# Side-chain choices for a minibinder against a peptidoglycan-recognition protein

The starting design was a helical minibinder of 66 residues that laid its second helix across a peptidoglycan-recognition protein from Hymenoptera. All structures and binding effects described here were predicted by computation, and none was measured.

Target sequence: MTLMWASSKIYLVAALCFSLFNFSNAVSFTDCPNIIERSQWGAKRWKEVNYLVTPLLYVIIHHTATPECNSFSSCADIVKNIQKYHMNDLKWFDIGHSFMIGGDGNVYEGTGWSMEGAHTYGYNKKSISIAFIGNYQHSYRNSTVEINIEKIPTEASLIAARDLIECGKSQGYLRQNVKVIGARQVTSTLSPGDQLYARVQTWPEWTAIAK

Starting binder: MTDEEILEELKDFKSAEDYIDYLRVQYDLFVNNPDGQSPESEERAKELKQILKDEEKIEELYEMKN

Here is the predicted structure of the unmutated complex.
Amino acid sequence: MTLMWASSKIYLVAALCFSLFNFSNAVSFTDCPNIIERSQWGAKRWKEVNYLVTPLLYVIIHHTATPECNSFSSCADIVKNIQKYHMNDLKWFDIGHSFMIGGDGNVYEGTGWSMEGAHTYGYNKKSISIAFIGNYQHSYRNSTVEINIEKIPTEASLIAARDLIECGKSQGYLRQNVKVIGARQVTSTLSPGDQLYARVQTWPEWTAIAK
Amino acid sequence: MTDEEILEELKDFKSAEDYIDYLRVQYDLFVNNPDGQSPESEERAKELKQILKDEEKIEELYEMKN
Repeated sequence: MTLMWASSKIYLVAALCFSLFNFSNAVSFTDCPNIIERSQWGAKRWKEVNYLVTPLLYVIIHHTATPECNSFSSCADIVKNIQKYHMNDLKWFDIGHSFMIGGDGNVYEGTGWSMEGAHTYGYNKKSISIAFIGNYQHSYRNSTVEINIEKIPTEASLIAARDLIECGKSQGYLRQNVKVIGARQVTSTLSPGDQLYARVQTWPEWTAIAK
Repeated sequence: MTDEEILEELKDFKSAEDYIDYLRVQYDLFVNNPDGQSPESEERAKELKQILKDEEKIEELYEMKN
């Protein structure tokens, strides 16, 4: 009788540890960042849409080269202005980027996971873009190279981008072997800027060779 | 764009270099969507290309506002 009680207690403790271990793994599977939906930042409705075929092979990192933002209010205003420019001045169907990330660490939904963006020639049908709000380029053009600390992306924004990519894999929007590249690798642009590009090159999904 | 329109946009930027980088990103986005172009977007892109040919003028306008 005493051995049965000892065996039962040991069995219950092992089952609880197993359940907690499995729950921890499941949490990592569902850990997505906070995404500010289009209605939350005041997006205009898209005019027309072409849908992507998921899971996607590429994530393209951009910067907006706009001023930075560090609050929901200032970031939402920048995102609204970008959409206005793309839709009203360029007559596009919607904002060109799939997601934008502010210095506040929020992810702002553009065209999202399922609608084709307009961000990277030759890649719009097989990728999403993540555009960091701000300008992360060195000041090369004045013949003086100076590393400006203010041109470094915030850690909050970098964490949000990492979390978004992991979310995309876990939700089936991105391939498990998705490749992350800077726009400069495949188009004639300085985007995402030297400082952000250097951080992107440290990511496990980063590849020097894109097709 | 007129000089006055450029001066108004420059107010949001900490340097002429930052504004030039912004204009280049807008031009790059135009070329990254060749199938979605309209007469208005093509005219805007030509305007951006012309402005970007003379970065010294942008620098001079920035210095004038300061």

Near one end of helix 2, the binder's E17, D18 and D21 faced a polar patch formed by target N135, R141 and K151. Binder F13, Y22 and V25 covered the target loop from A65 to P67. The other end of helix 2 and the following loop reached target W92, H119 and Y121, while helix 3 rested against target L90 and K91. Each variant was compared with its parent, meaning the best design up to that point.

## The middle of helix 2 and the following loop

Y22F/S38T sent computed binding up sharply, and this variant became the parent. In helix 2, F22 kept the tyrosine's contacts with target A65 and T66 and added target Y85. Removing the hydroxyl may have let the ring settle without burying a polar group. In the loop, T38 only grazed target K91, as serine had, while binder S41 gained contact with that lysine and binder R44 left target L90. The contacts pointed toward F22, but the two edits were not separated.

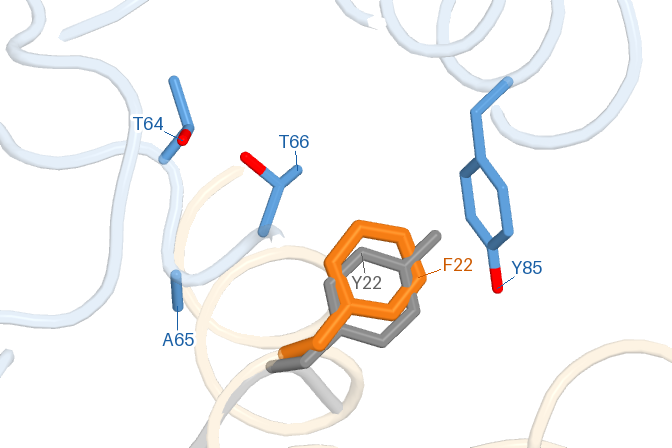
Y22F beside target T64, A65, T66 and Y85, with the old side chain gray, the new one orange and the target's residues blue. Throughout, dashed lines are the polar contacts of just the one model drawn; some don't hold up in repeat predictions, and the text doesn't count them.

With F22Y/N33S/R44K, computed binding went far down. Restoring tyrosine removed the ring's contact with target Y85. In the loop, binder N33 had lain against target W92, A118 and H119 and hydrogen-bonded to the H119 backbone and N124, whereas the shorter serine hardly reached the surface. In helix 3, lysine kept neither the arginine's hydrogen bond to target Y85 nor its salt bridge to target D89. Any of these losses could have contributed.

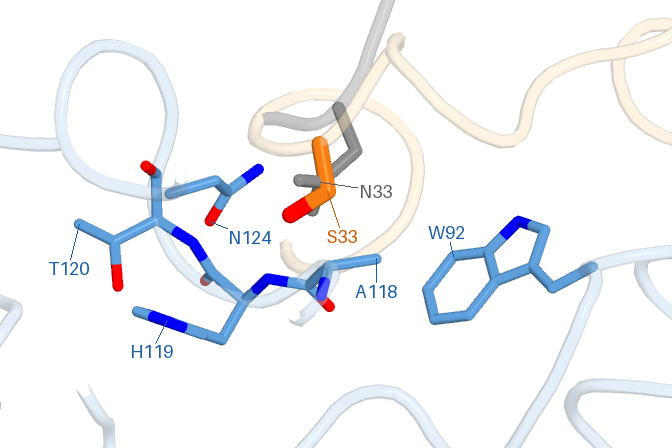
N33S with target W92, A118, H119, T120 and N124.

G36K raised computed binding and was carried forward. The loop glycine had only brushed target W92, but lysine lay against both W92 and A118, although binder N33 lost some contact with target H119. Lysine has a long hydrocarbon stem, which probably covered surface that glycine had left open.

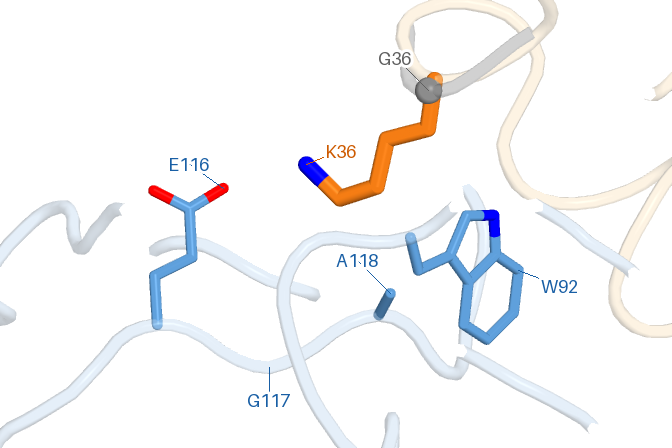
G36K near target W92, E116, G117 and A118.

F22T brought computed binding down steeply. Threonine made a hydrogen bond to the backbone of target A65 but gave up the ring's packing against A65, T66 and Y85. Despite some new contacts elsewhere, binder F13 also lost target T66, and binder Q26 lost its hydrogen bond to target H86. A small polar side chain apparently could not replace the broad nonpolar face of phenylalanine.

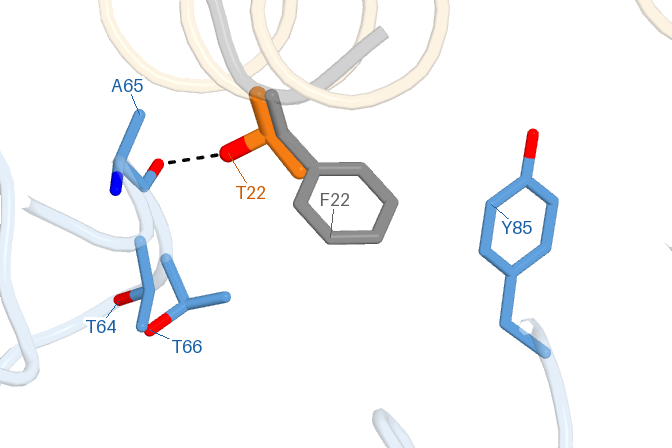
F22T alongside target T64, A65, T66 and Y85.

For D21H/Q26A/N33W, computed binding fell a long way. In the parent, binder D21 and Q26 on helix 2 had hydrogen-bonded to target N135 and H86 respectively, and binder N33 to target H119 and N124. The variant could not be placed reliably on the target, so there were no new contacts to interpret. Replacing several polar anchors at once was a plausible cause.

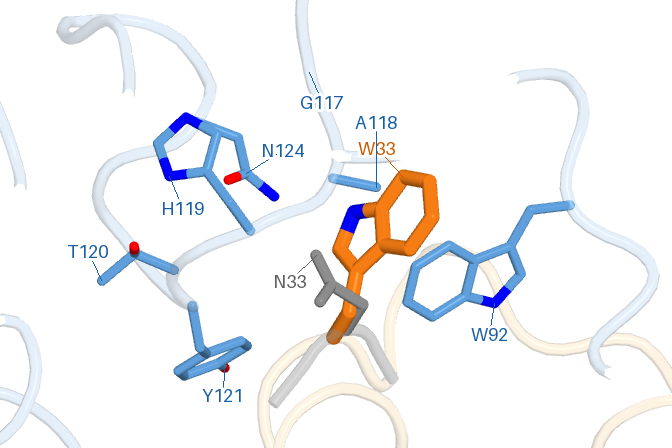
N33W among target W92, A118, H119, Y121 and N124.

Q26F/D28Y, both in helix 2, lowered computed binding greatly. F26 spread over target Y85, H86, D89 and L90 but could not make glutamine's hydrogen bond to H86. Binder D28 had hydrogen-bonded to target T189, which tyrosine merely skimmed. Salt bridges from binder E17 and E55 to target R141 also disappeared. The added aromatic surface seemingly did not repay the lost polar interactions.

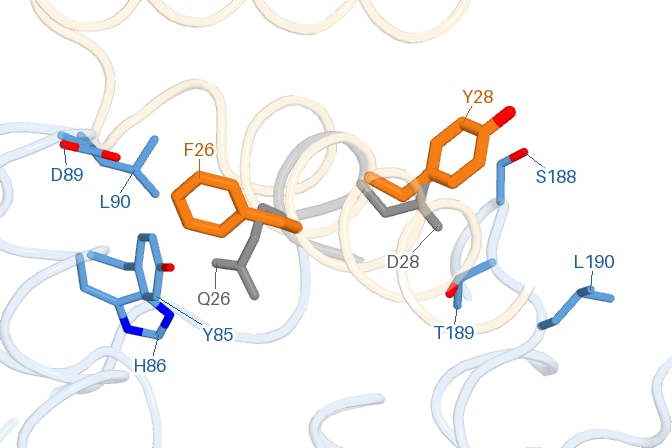
Q26F and D28Y with target Y85, H86, D89, L90, S188 and T189.

After V25A/Q50E, computed binding went down. Valine in helix 2 had sat against target A65, and alanine scarcely reached it. Binder F13 also lost packing with target T66, as did binder E17 with target S139 and R141. Position 50 in helix 3 had no lasting target contact in either form, so the smaller side chain at 25 was the likelier cause, though the added charge could not be excluded.

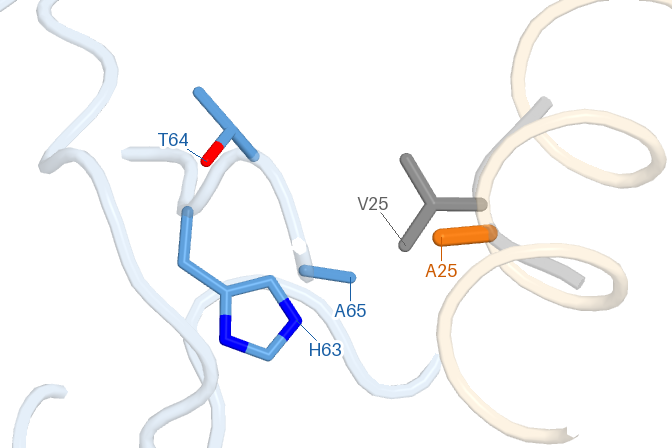
V25A next to target H63, T64 and A65.

F22Q produced a large drop in computed binding. Glutamine still touched target A65 and T66 but missed Y85. Binder Q26 and F30 made new contacts with that tyrosine, while binder F13 lost target T66 and binder N33 lost target W92. Together with the threonine and tyrosine variants, this suggested that position 22 needed both bulk and a fully nonpolar side chain.

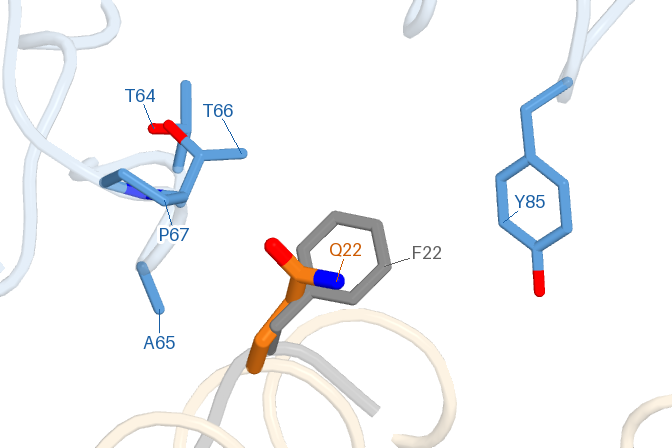
F22Q beside target A65, T66, P67 and Y85.

## The loop at target Y121 and the acids at target N135

The loop edits N33L/P34F drove computed binding far down. Leucine touched a wider stretch of the target, from A118 to Y121 as well as W92, but lost asparagine's hydrogen bonds to target H119 and N124. F34 met target Y121 just as proline had, and binder N32 lost its backbone hydrogen bond to that residue. Removing proline may also have loosened the loop.

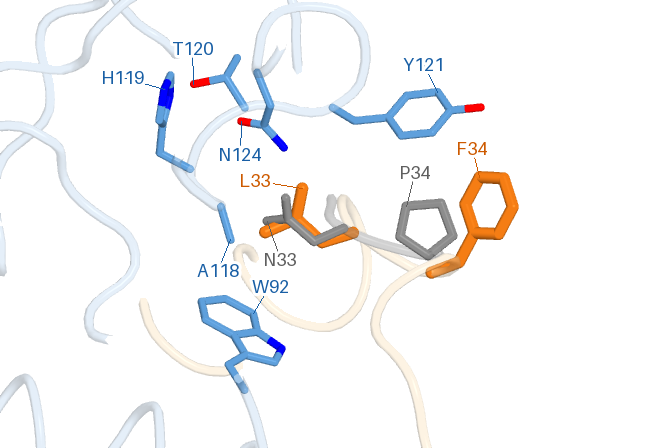
N33L and P34F with target W92, A118, H119, T120, Y121 and N124.

N33M on its own took computed binding down. Methionine covered the same target residues as leucine and lacked the same hydrogen bonds. Neighbouring binder N32 again lost its backbone bond to target Y121, along with its contact to target T187. This single edit supported the inference that asparagine's well-placed amide was worth more here than extra hydrophobic contact.

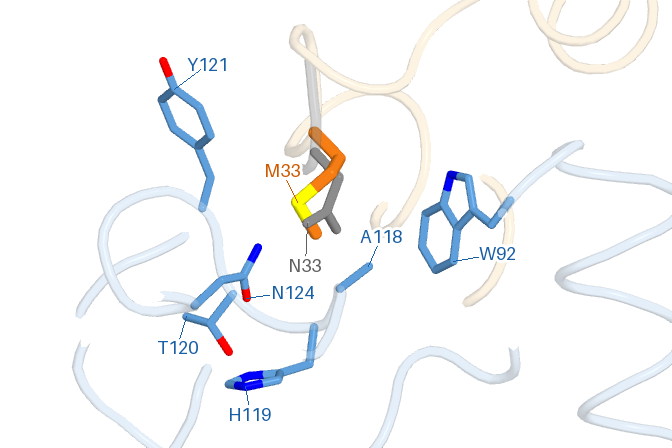
N33M among target W92, A118, H119, T120, Y121 and N124.

When D18T/D21E/K36A were combined, computed binding dropped sharply. Early in helix 2, T18 gave up aspartate's hydrogen bond to target N135 and its salt bridge to target K151. E21 still hydrogen-bonded to N135 but no longer nestled against it. In the loop, A36 retained target W92 and lost A118. The broken charge pair was a reasonable suspect, but the variant also removed the lysine that had helped earlier.

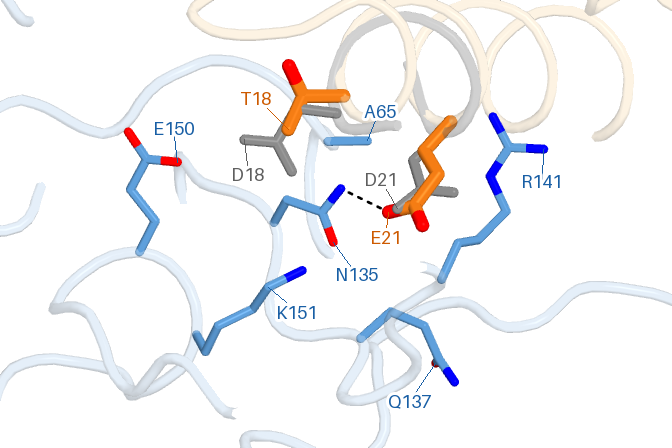
D21E and D18T near target A65, N135, Q137, R141 and K151.

## The end of helix 2 at target T187

N32Q left computed binding about where it was, and the parent kept asparagine. Glutamine preserved the backbone hydrogen bond to target Y121 and the contact with T187, adding packing against target T120 and Y121. A bond between two backbones needs no particular side chain, which may explain why a similar amide was tolerated.

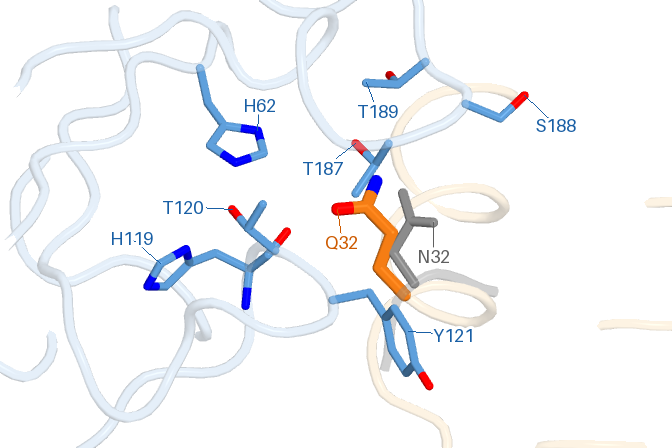
N32Q beside target T120, Y121, T187 and S188.

N32W pushed computed binding down by a wide margin. Tryptophan kept the backbone bond to target Y121, lay against target Y121, T187 and S188, and hydrogen-bonded to the S188 backbone. Farther away, target R141 lost its salt bridge with binder E17 and gained one with binder E59. The local contacts did not explain the drop, although the bulky ring may have shifted how the binder sat.

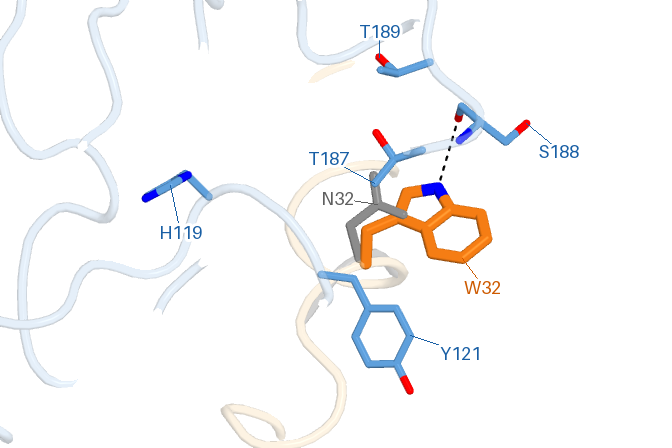
N32W with target H119, Y121, T187, S188 and T189.

## The flanks at target L90, R141 and P67

With L7K/F30I/E59D, computed binding went up, and all three edits entered the parent. In helix 2, I30 settled against target L90, which phenylalanine had only brushed. In helix 4, D59 formed a salt bridge to target R141 where glutamate had made no stable contact. Position 7 in helix 1 had no consistent target partner before or after.

Nearby, binder E17 traded its salt bridge to target R141 for a hydrogen bond to the target Y140 backbone. Binder Q26 switched its hydrogen bond from target H86 to Y85, and binder F22 lost Y85, so that ring contact was apparently dispensable. Better fit at 30 and the charge pair at 59 were both plausible contributors, and neither was tested alone.

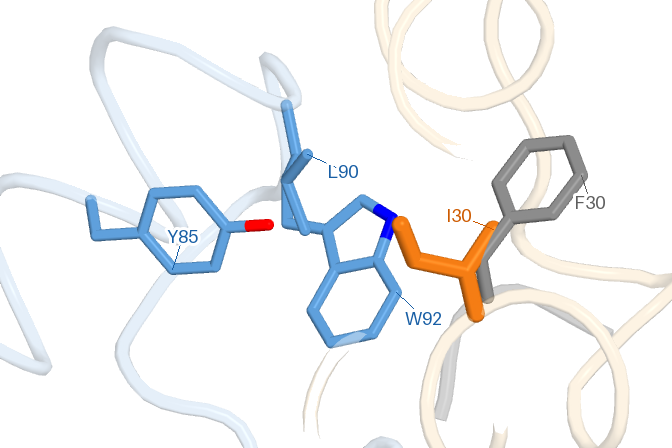
F30I near target Y85, L90 and W92.

E17Q/D18F/Q50E moved computed binding down. Binder E17 had hydrogen-bonded to target S139 and the backbones of Y140 and R141, while glutamine made only glancing contact with that loop. F18 leaned on target K151 but lost the salt bridge to it and the hydrogen bond to target N135. Position 50 again had no lasting contact. The result fitted a preference for acids at the start of helix 2, without showing which mattered more.

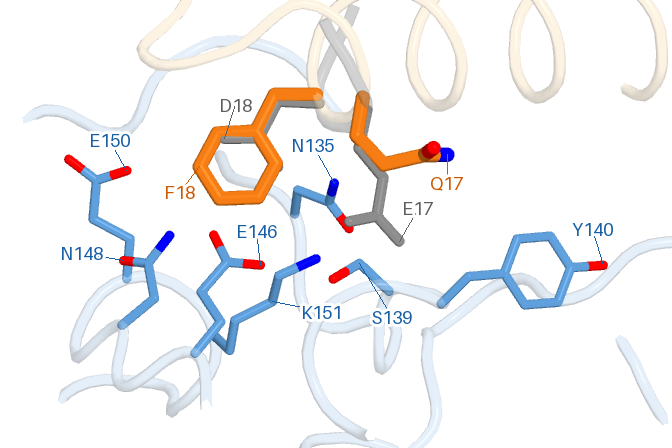
E17Q and D18F with target N135, S139, Y140 and K151.

F13I/E55D cut computed binding heavily. In the loop before helix 2, F13 had covered target T66 and P67, whereas isoleucine found no stable contact. In helix 4, D55 kept the salt bridge to target R141 but lost glutamate's hydrogen bond to target Y140. Both replacements were shorter, so lost reach at either site could have been responsible.

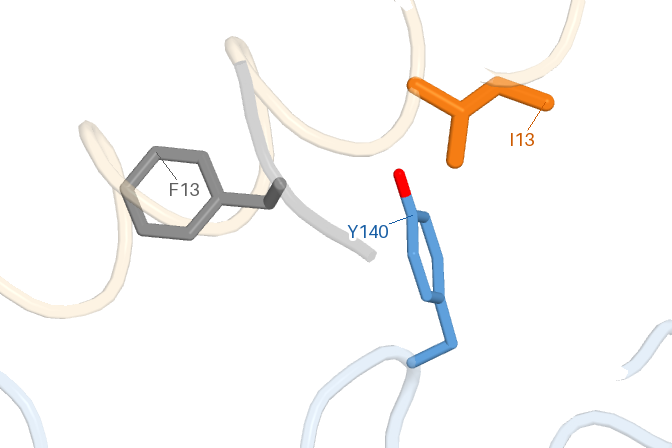
F13I with target Y140, the old binder overlaid on the new pose.

## The interface as a whole

The best design carried L7K/Y22F/F30I/G36K/S38T/E59D. Its computed binding was far above that of the start, and its interface was predicted with confidence.

Final binder: MTDEEIKEELKDFKSAEDYIDFLRVQYDLIVNNPDKQTPESEERAKELKQILKDEEKIDELYEMKN

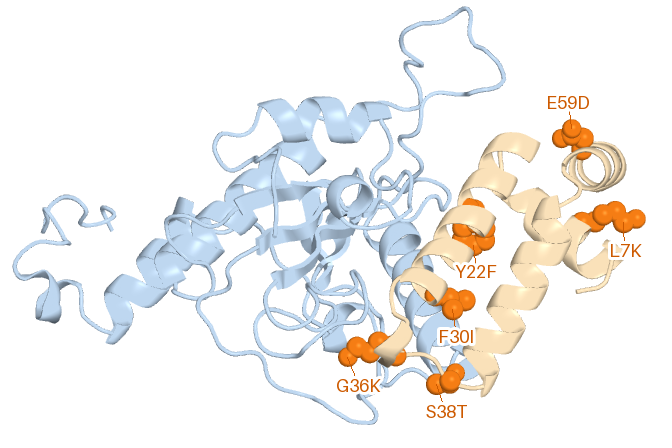
The whole final complex, with the target pale blue, the binder pale orange and the side chains that differ from the start as orange spheres.

The predictions favored nonpolar cover over the target loop from A65 to P67, most clearly from phenylalanine at binder position 22, with F13 and V25 supported only by combined edits. In the binder loop after helix 2, single edits favored asparagine at 33, hydrogen-bonded to target H119 and N124, and lysine at 36, which in the final design touched target A118 and paired with E116.

With less certainty about individual positions, they favored binder acids at 17, 18, 21, 55 and 59 around target N135, R141 and K151. The same held for hydrogen bonds from binder Q26 and D28 to target Y85 and T189, and for binder I30 against target L90.

The changes they disfavored were a polar or small residue at binder position 22, tryptophan at 32, and the exchange of a hydrogen-bonding side chain for a hydrophobic one. Several such side chains touched more of the target while computed binding still went down.